The target was a YcxB-like protein domain-containing protein from Bacillaceae: MRNSGGYGLDIKNVYYKEIVPSVDKTRQYFIACSDVDWNDGKGLREKVIYILVIRNGQLKYYPAHILPGDIDEVFAAVNRLKVKALS

The starting binder was a nanobody: QVKLEESGGGLVQAGGSLRLSCAASERTFSKYDIAWFRQAPGAEREFVAVIFAGISYKYYADSVKGRFTISRDNAKVTVYLQMNNLKREDTAVYFCAVWLDEGPITRRSSYAYWGQGTQVTVSS

Predicted structure:
Amino acid sequence: MRNSGGYGLDIKNVYYKEIVPSVDKTRQYFIACSDVDWNDGKGLREKVIYILVIRNGQLKYYPAHILPGDIDEVFAAVNRLKVKALS
Amino acid sequence: QVKLEESGGGLVQAGGSLRLSCAASERTFSKYDIAWFRQAPGAEREFVAVIFAGISYKYYADSVKGRFTISRDNAKVTVYLQMNNLKREDTAVYFCAVWLDEGPITRRSSYAYWGQGTQVTVSS
């Protein structure tokens, strides 16, 4: 359990990932397909695609703030992972 | 091409500790996701742990969680596996390899550039 600023996300296995730098270089986006446990009592979610922000080399487990100028590159990566995950 | 070389194996008593090293070529080491696998006699090579480049993600096989710690030092172009509270079932040749980002991190076939391996033998 986390307070309002934290998460119970546990990344159990990564199938695919891409790291997309933001245009302004202040952050990177971690786009991944993984087995994850949200620690919400509902167990493991298998092979889900999700986006997290990386700051200073650290994965941030709150909702990802995607700068508008980064949207196209982030979703291009999501689409590449979708193709791999469904093949 | 990255070349990986494992070292630090040896004979250790059960309950003891060893630290393995996976040294890489100077080029591009900081960009590669590195895993340790191990292979016991007569068994298939199995996943032990992985550390991603540039971010804080590490993942461990259930059998070693809490006892083994993977880390990296980019200045020394090296990834380490600290193995504590060793058990007889940890006896194996340990290999490091690069994740190709083309399948799950726990699958042997998702990896390339395997090192030659280093033997770890745990005696009781």

The site lay mainly on the target's strands, taking in Ile11 through Lys17, Phe30 and Ile54, along with a loop from Gly57 to Leu59 and the helical Lys84. The nanobody met it mostly through CDR2 and CDR3. Residues are numbered sequentially along each chain, not by an antibody scheme. Every structure and outcome here was computed, and none was measured. Each variant was compared with the baseline, the best design up to that point.

## Pro104 to Leu

We begin in CDR3, where the binder's Pro104 rested against the target's Tyr15. Swapped into the baseline, leucine sharply impaired predicted binding. No reliable pose emerged. Proline restricts the backbone, and it may have held this loop in shape along the target's strand.

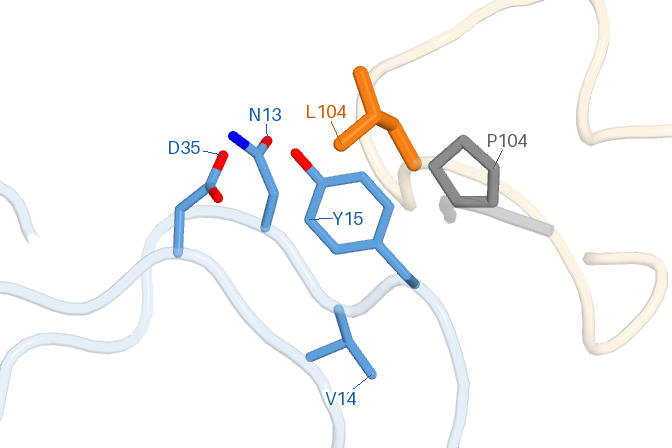
Pro104 to Leu near the target's Asn13, Val14 and Tyr15, with the old side chain gray, the new one orange and target residues blue. These views use one predicted model apiece and draw its polar contacts as dashes; only those that persist from model to model count as bonds in the text.

## Tyr59 to Leu

In CDR2, Tyr59 touched the target's Lys12 and hydrogen-bonded to its backbone. The leucine variant showed greatly reduced predicted binding. Its placement was uncertain, but leucine is shorter and has no polar group to make that bond.

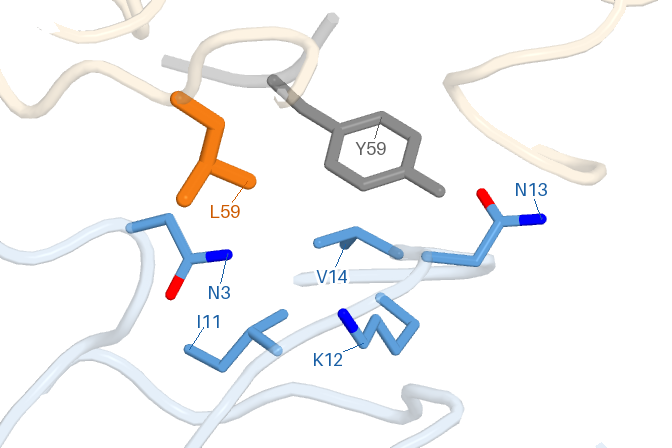
Tyr59 to Leu, with the target's Ile11 through Val14.

## Phe52 to Trp

Phe52, also in CDR2, sat among the target's Val14, Lys17 and Phe30. Against the baseline, tryptophan was predicted to make a far poorer binder. The complex could not be modelled with confidence; perhaps the larger ring did not fit.

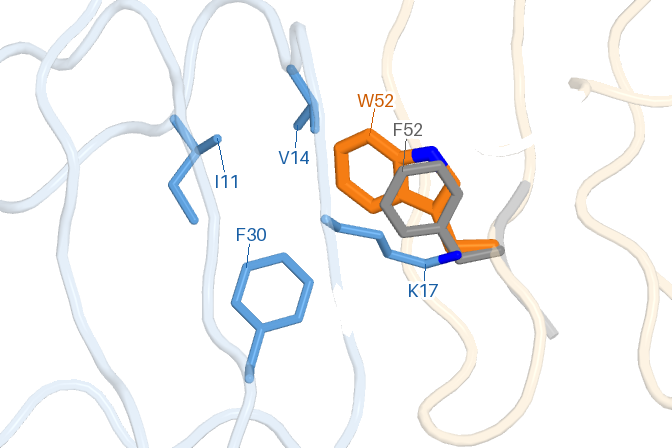
Phe52 to Trp, laid onto the earlier pose, with the target's Val14, Lys17 and Phe30.

## Tyr57 to Phe

Tyr57 of CDR2 lay against the target's Ile11, Val14 and Leu59 and hydrogen-bonded to the Ile11 backbone. With phenylalanine, modelled binding held about steady. The bond disappeared while the ring kept its neighbours, suggesting that the hydroxyl was dispensable. The baseline retained tyrosine.

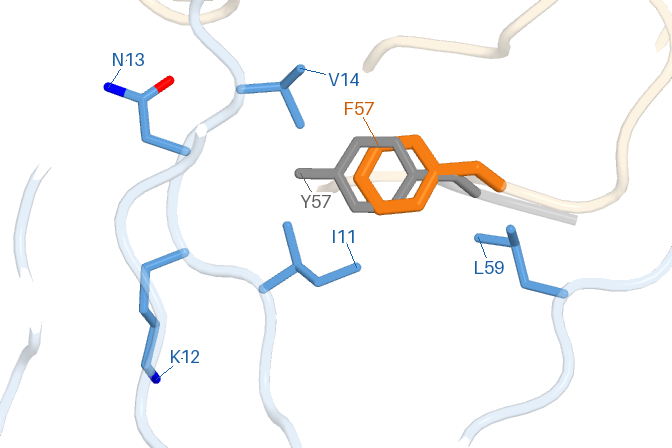
Tyr57 to Phe, with the target's Ile11, Val14 and Leu59.

## Tyr59 to Glu

Next, glutamate replaced the binder's Tyr59, the partner of the target's Lys12. Binding was expected to fall, though less than with leucine. Glutamate still touched Lys12 but bonded to the backbone of the target's Asn13 instead. That polar contact may have partly made up for the lost tyrosine.

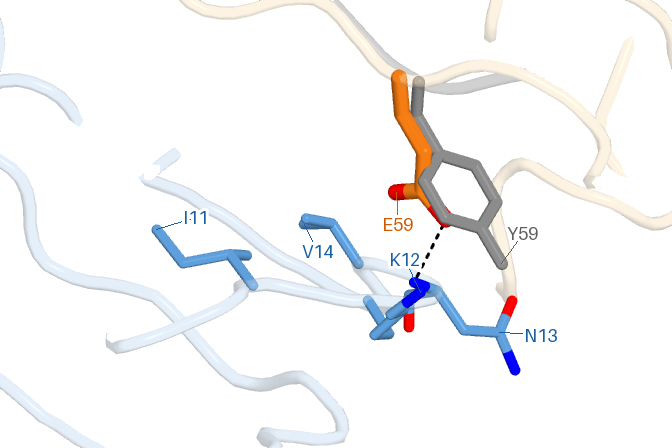
Tyr59 to Glu, with the target's Ile11 through Val14.

## Ile105 to Pro

Back in CDR3, Ile105 nestled against the target's Asn13 and Val14, pairing backbone to backbone with Val14. Proline severely impaired predicted binding. There was no trustworthy pose to inspect. Proline lacks both isoleucine's shape and a backbone NH, and either loss could have mattered.

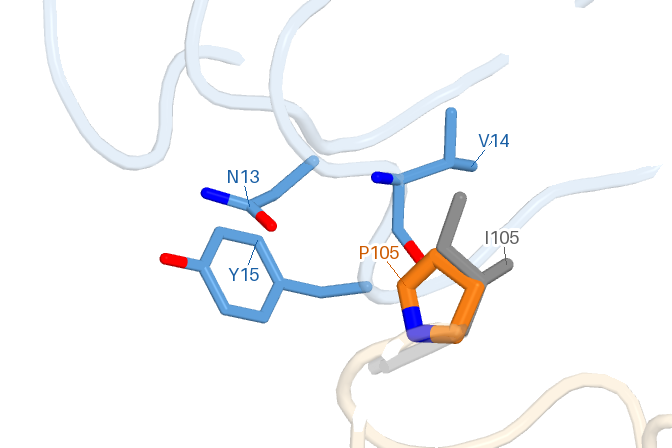
Ile105 to Pro, with the target's Asn13, Val14 and Tyr15.

## Tyr57 to Val

This change put valine in place of the binder's Tyr57, whose ring covered the target's Ile11, Val14 and Leu59. The variant showed much weaker predicted binding and no dependable pose. Since phenylalanine had been tolerated, the likely need was a broad ring to span this hydrophobic patch.

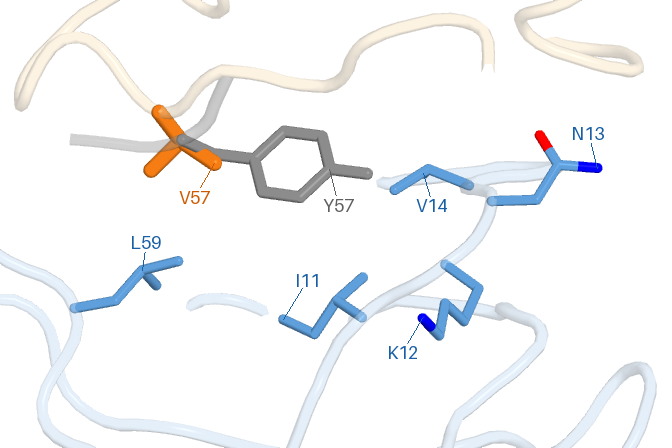
Tyr57 to Val, laid onto the earlier pose, with the target's Ile11, Val14 and Leu59.

## Phe52 to Leu

Here leucine replaced the binder's Phe52, between the target's Val14, Lys17 and Phe30. It was predicted to leave a poorer binder. Of those contacts, only Lys17 remained. Taken with tryptophan, this suggested a space that phenylalanine filled without crowding.

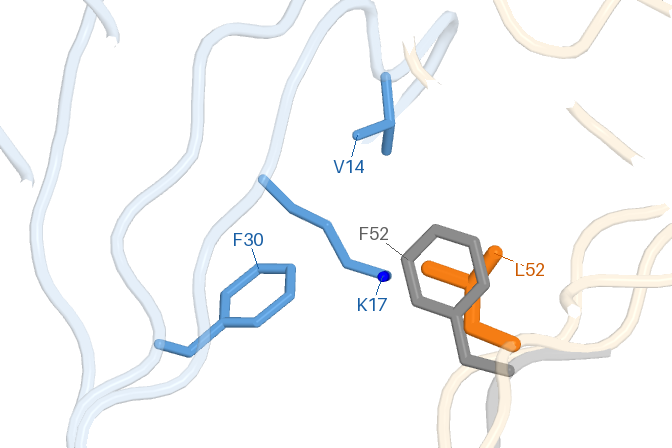
Phe52 to Leu, with the target's Val14, Lys17 and Phe30.

## Ile55 to Val

Ile55 of CDR2 leaned on the target's Phe30, Ile54 and Leu59. When valine was tried, modelled binding rose. Valine traded Phe30 for the target's Ile19, and the binder's Ser56 gained a hydrogen bond to the backbone of the target's Gly57. The smaller side chain may have let the loop settle more comfortably. Val55 joined the baseline.

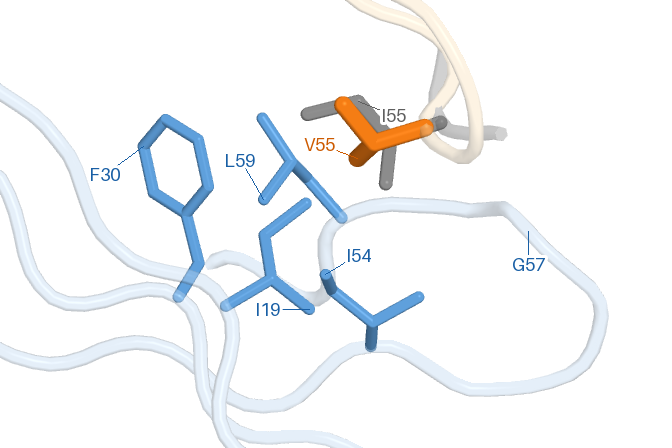
Ile55 to Val, with the target's Ile19, Phe30, Ile54 and Leu59.

## Ile105 to Val

The same trim was made at the binder's Ile105, which touched and hydrogen-bonded to the target's Asn13 and Val14. Binding was expected to fall steeply, and no convincing pose was found. Valine keeps the backbone NH, so the side chain's precise fit probably mattered in its own right.

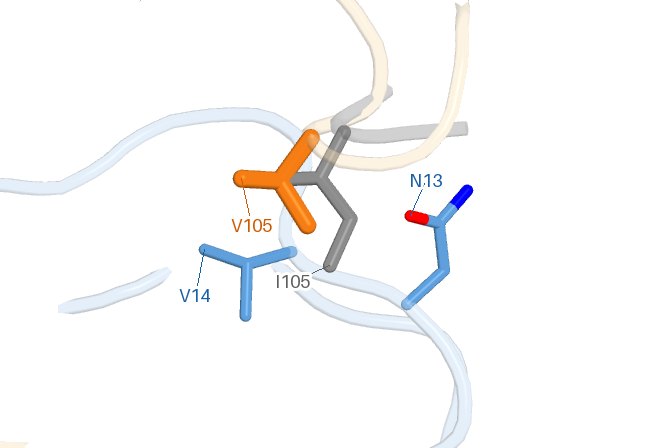
Ile105 to Val, with the target's Asn13 and Val14.

## Ser56 to Arg

Ser56 of CDR2 hydrogen-bonded to the target's Gly57, Gln58 and Leu59. Swapped in, arginine left predicted binding essentially unaltered. It kept the backbone pairing with Gly57 and touched Gln58, but lost serine's other bonds. Elsewhere, the binder's Tyr59 and Ile105 lost bonds while its Thr106 gained one to the target's Asn13. These shifts did not readily explain the tie, and serine stayed.

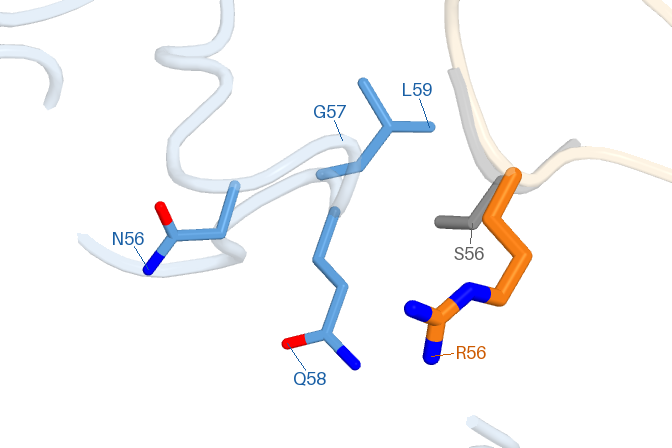
Ser56 to Arg, with the target's Gly57, Gln58 and Leu59.

## Asp101 to Asn

Asp101 of CDR3 touched the target's Lys17 and hydrogen-bonded to its backbone. The asparagine variant showed improved predicted binding. The contacts were the same, so they did not explain the gain. A neutral amide may simply cost less to remove from water than a carboxylate. Asn101 was carried forward with Val55.

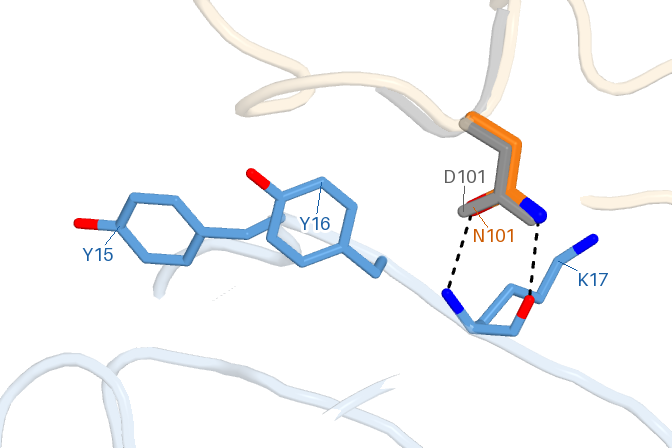
Asp101 to Asn, with the target's Tyr15, Tyr16 and Lys17.

## Tyr59 to Phe

This change removed only the hydroxyl with which the binder's Tyr59 bonded to the backbone of the target's Lys12. It was predicted to leave a far poorer binder. The ring touched the target's Asn3, Ile11 and Lys12 without that bond, and the binder's Ser56 lost bonds to the target's Gly57 and Gln58. The hydroxyl seemed to help position CDR2.

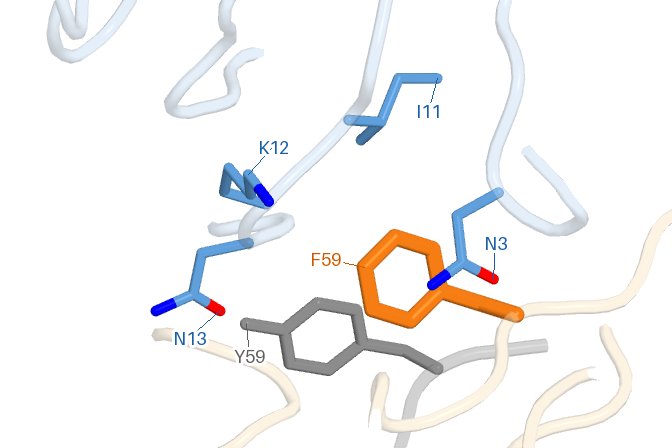
Tyr59 to Phe, with the target's Asn3, Ile11, Lys12 and Asn13.

## Val55 to Pro

The binder's Val55 contacted the target's Ile19, Ile54 and Leu59. With proline there, modelled binding held roughly level. Proline exchanged Ile19 for Phe30. The binder's Gly54 gained a backbone bond to the target's Lys17, while its Ser56 lost Gln58 and its Phe52 lost Phe30. Gains and losses may have cancelled, and valine remained.

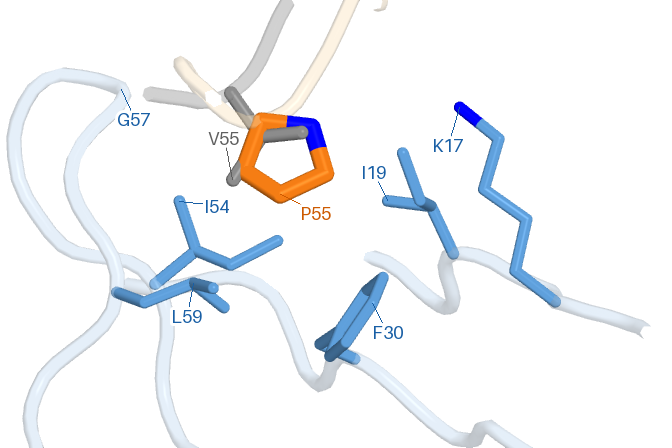
Val55 to Pro, with the target's Ile19, Phe30, Ile54 and Leu59.

## Ile105 to Arg

Arginine then replaced the binder's Ile105, beside the target's Asn13 and Val14. Binding was expected to drop a long way. The pose was too uncertain to read, but a long, charged side chain probably matched this spot no better than proline or valine had.

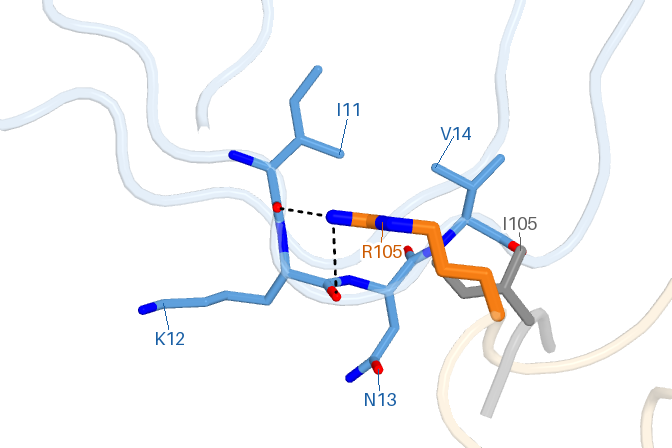
Ile105 to Arg, with the target's Ile11 through Val14.

## Tyr59 to Leu, with Val55 and Asn101

Leucine was retried on the updated baseline, where Tyr59 still bonded to the target's Lys12. It greatly impaired predicted binding. Leucine touched only the target's Ile11, while the binder's Phe52 lost Val14, its Val55 lost the target's Leu59, and its Ser56 lost the pairing with Gly57. Once more, CDR2 appeared to slip without its polar anchor.

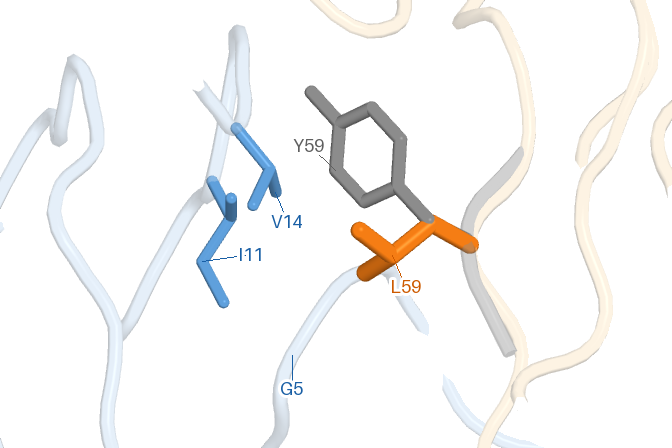
Tyr59 to Leu, the old binder laid onto the new pose, with the target's Gly5, Ile11 and Val14.

## Asn101 to Val

The binder's Asn101 touched the target's Lys17 and bonded to its backbone. The valine variant showed reduced predicted binding. Valine kept the touch but lost the hydrogen bond, which aspartate and asparagine had both made and which was probably useful. Asparagine stayed.

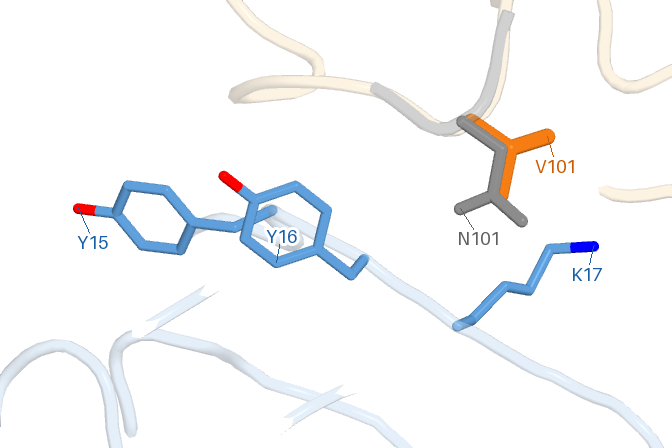
Asn101 to Val, with the target's Tyr15, Tyr16 and Lys17.

## What this target wants

The best design combined Ile55 to Val with Asp101 to Asn: QVKLEESGGGLVQAGGSLRLSCAASERTFSKYDIAWFRQAPGAEREFVAVIFAGVSYKYYADSVKGRFTISRDNAKVTVYLQMNNLKREDTAVYFCAVWLNEGPITRRSSYAYWGQGTQVTVSS

It was predicted to bind far better than the start, with moderate confidence in the modelled interface.

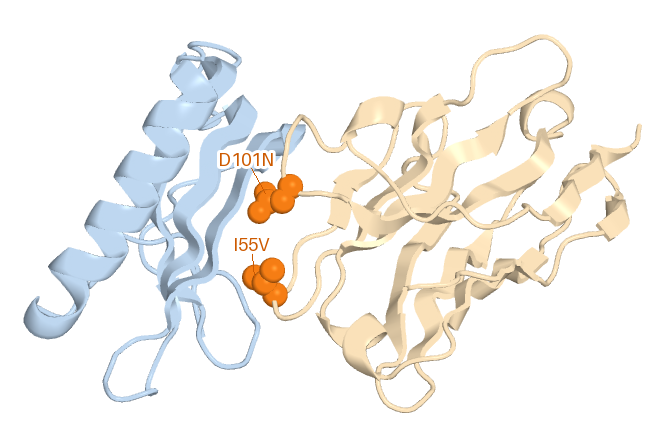
The final complex, target pale blue and binder pale orange, with the changed side chains as orange spheres.

The predictions favored a binder that covered the target's hydrophobic patch while hydrogen-bonding to its strand backbone. In CDR2, that meant phenylalanine at 52, a compact nonpolar residue at 55, an aromatic ring at 57, and tyrosine at 59 to reach the target's Lys12. Position 56 accepted serine or arginine.

In CDR3, they favored a neutral hydrogen-bonding side chain at 101, proline at 104 and isoleucine at 105. The binder's Trp99 lay across the target's Val14 through Lys17, its Gly103 paired with Tyr15, and its Asp33 and Glu102 formed salt bridges with Lys17 and Lys84, respectively, though these positions went untested.

The changes to avoid, by these predictions, were resizing Phe52, losing the ring at 57, removing the hydroxyl at 59, making 101 nonpolar, and disturbing Pro104 or Ile105, where even the trim to valine was costly.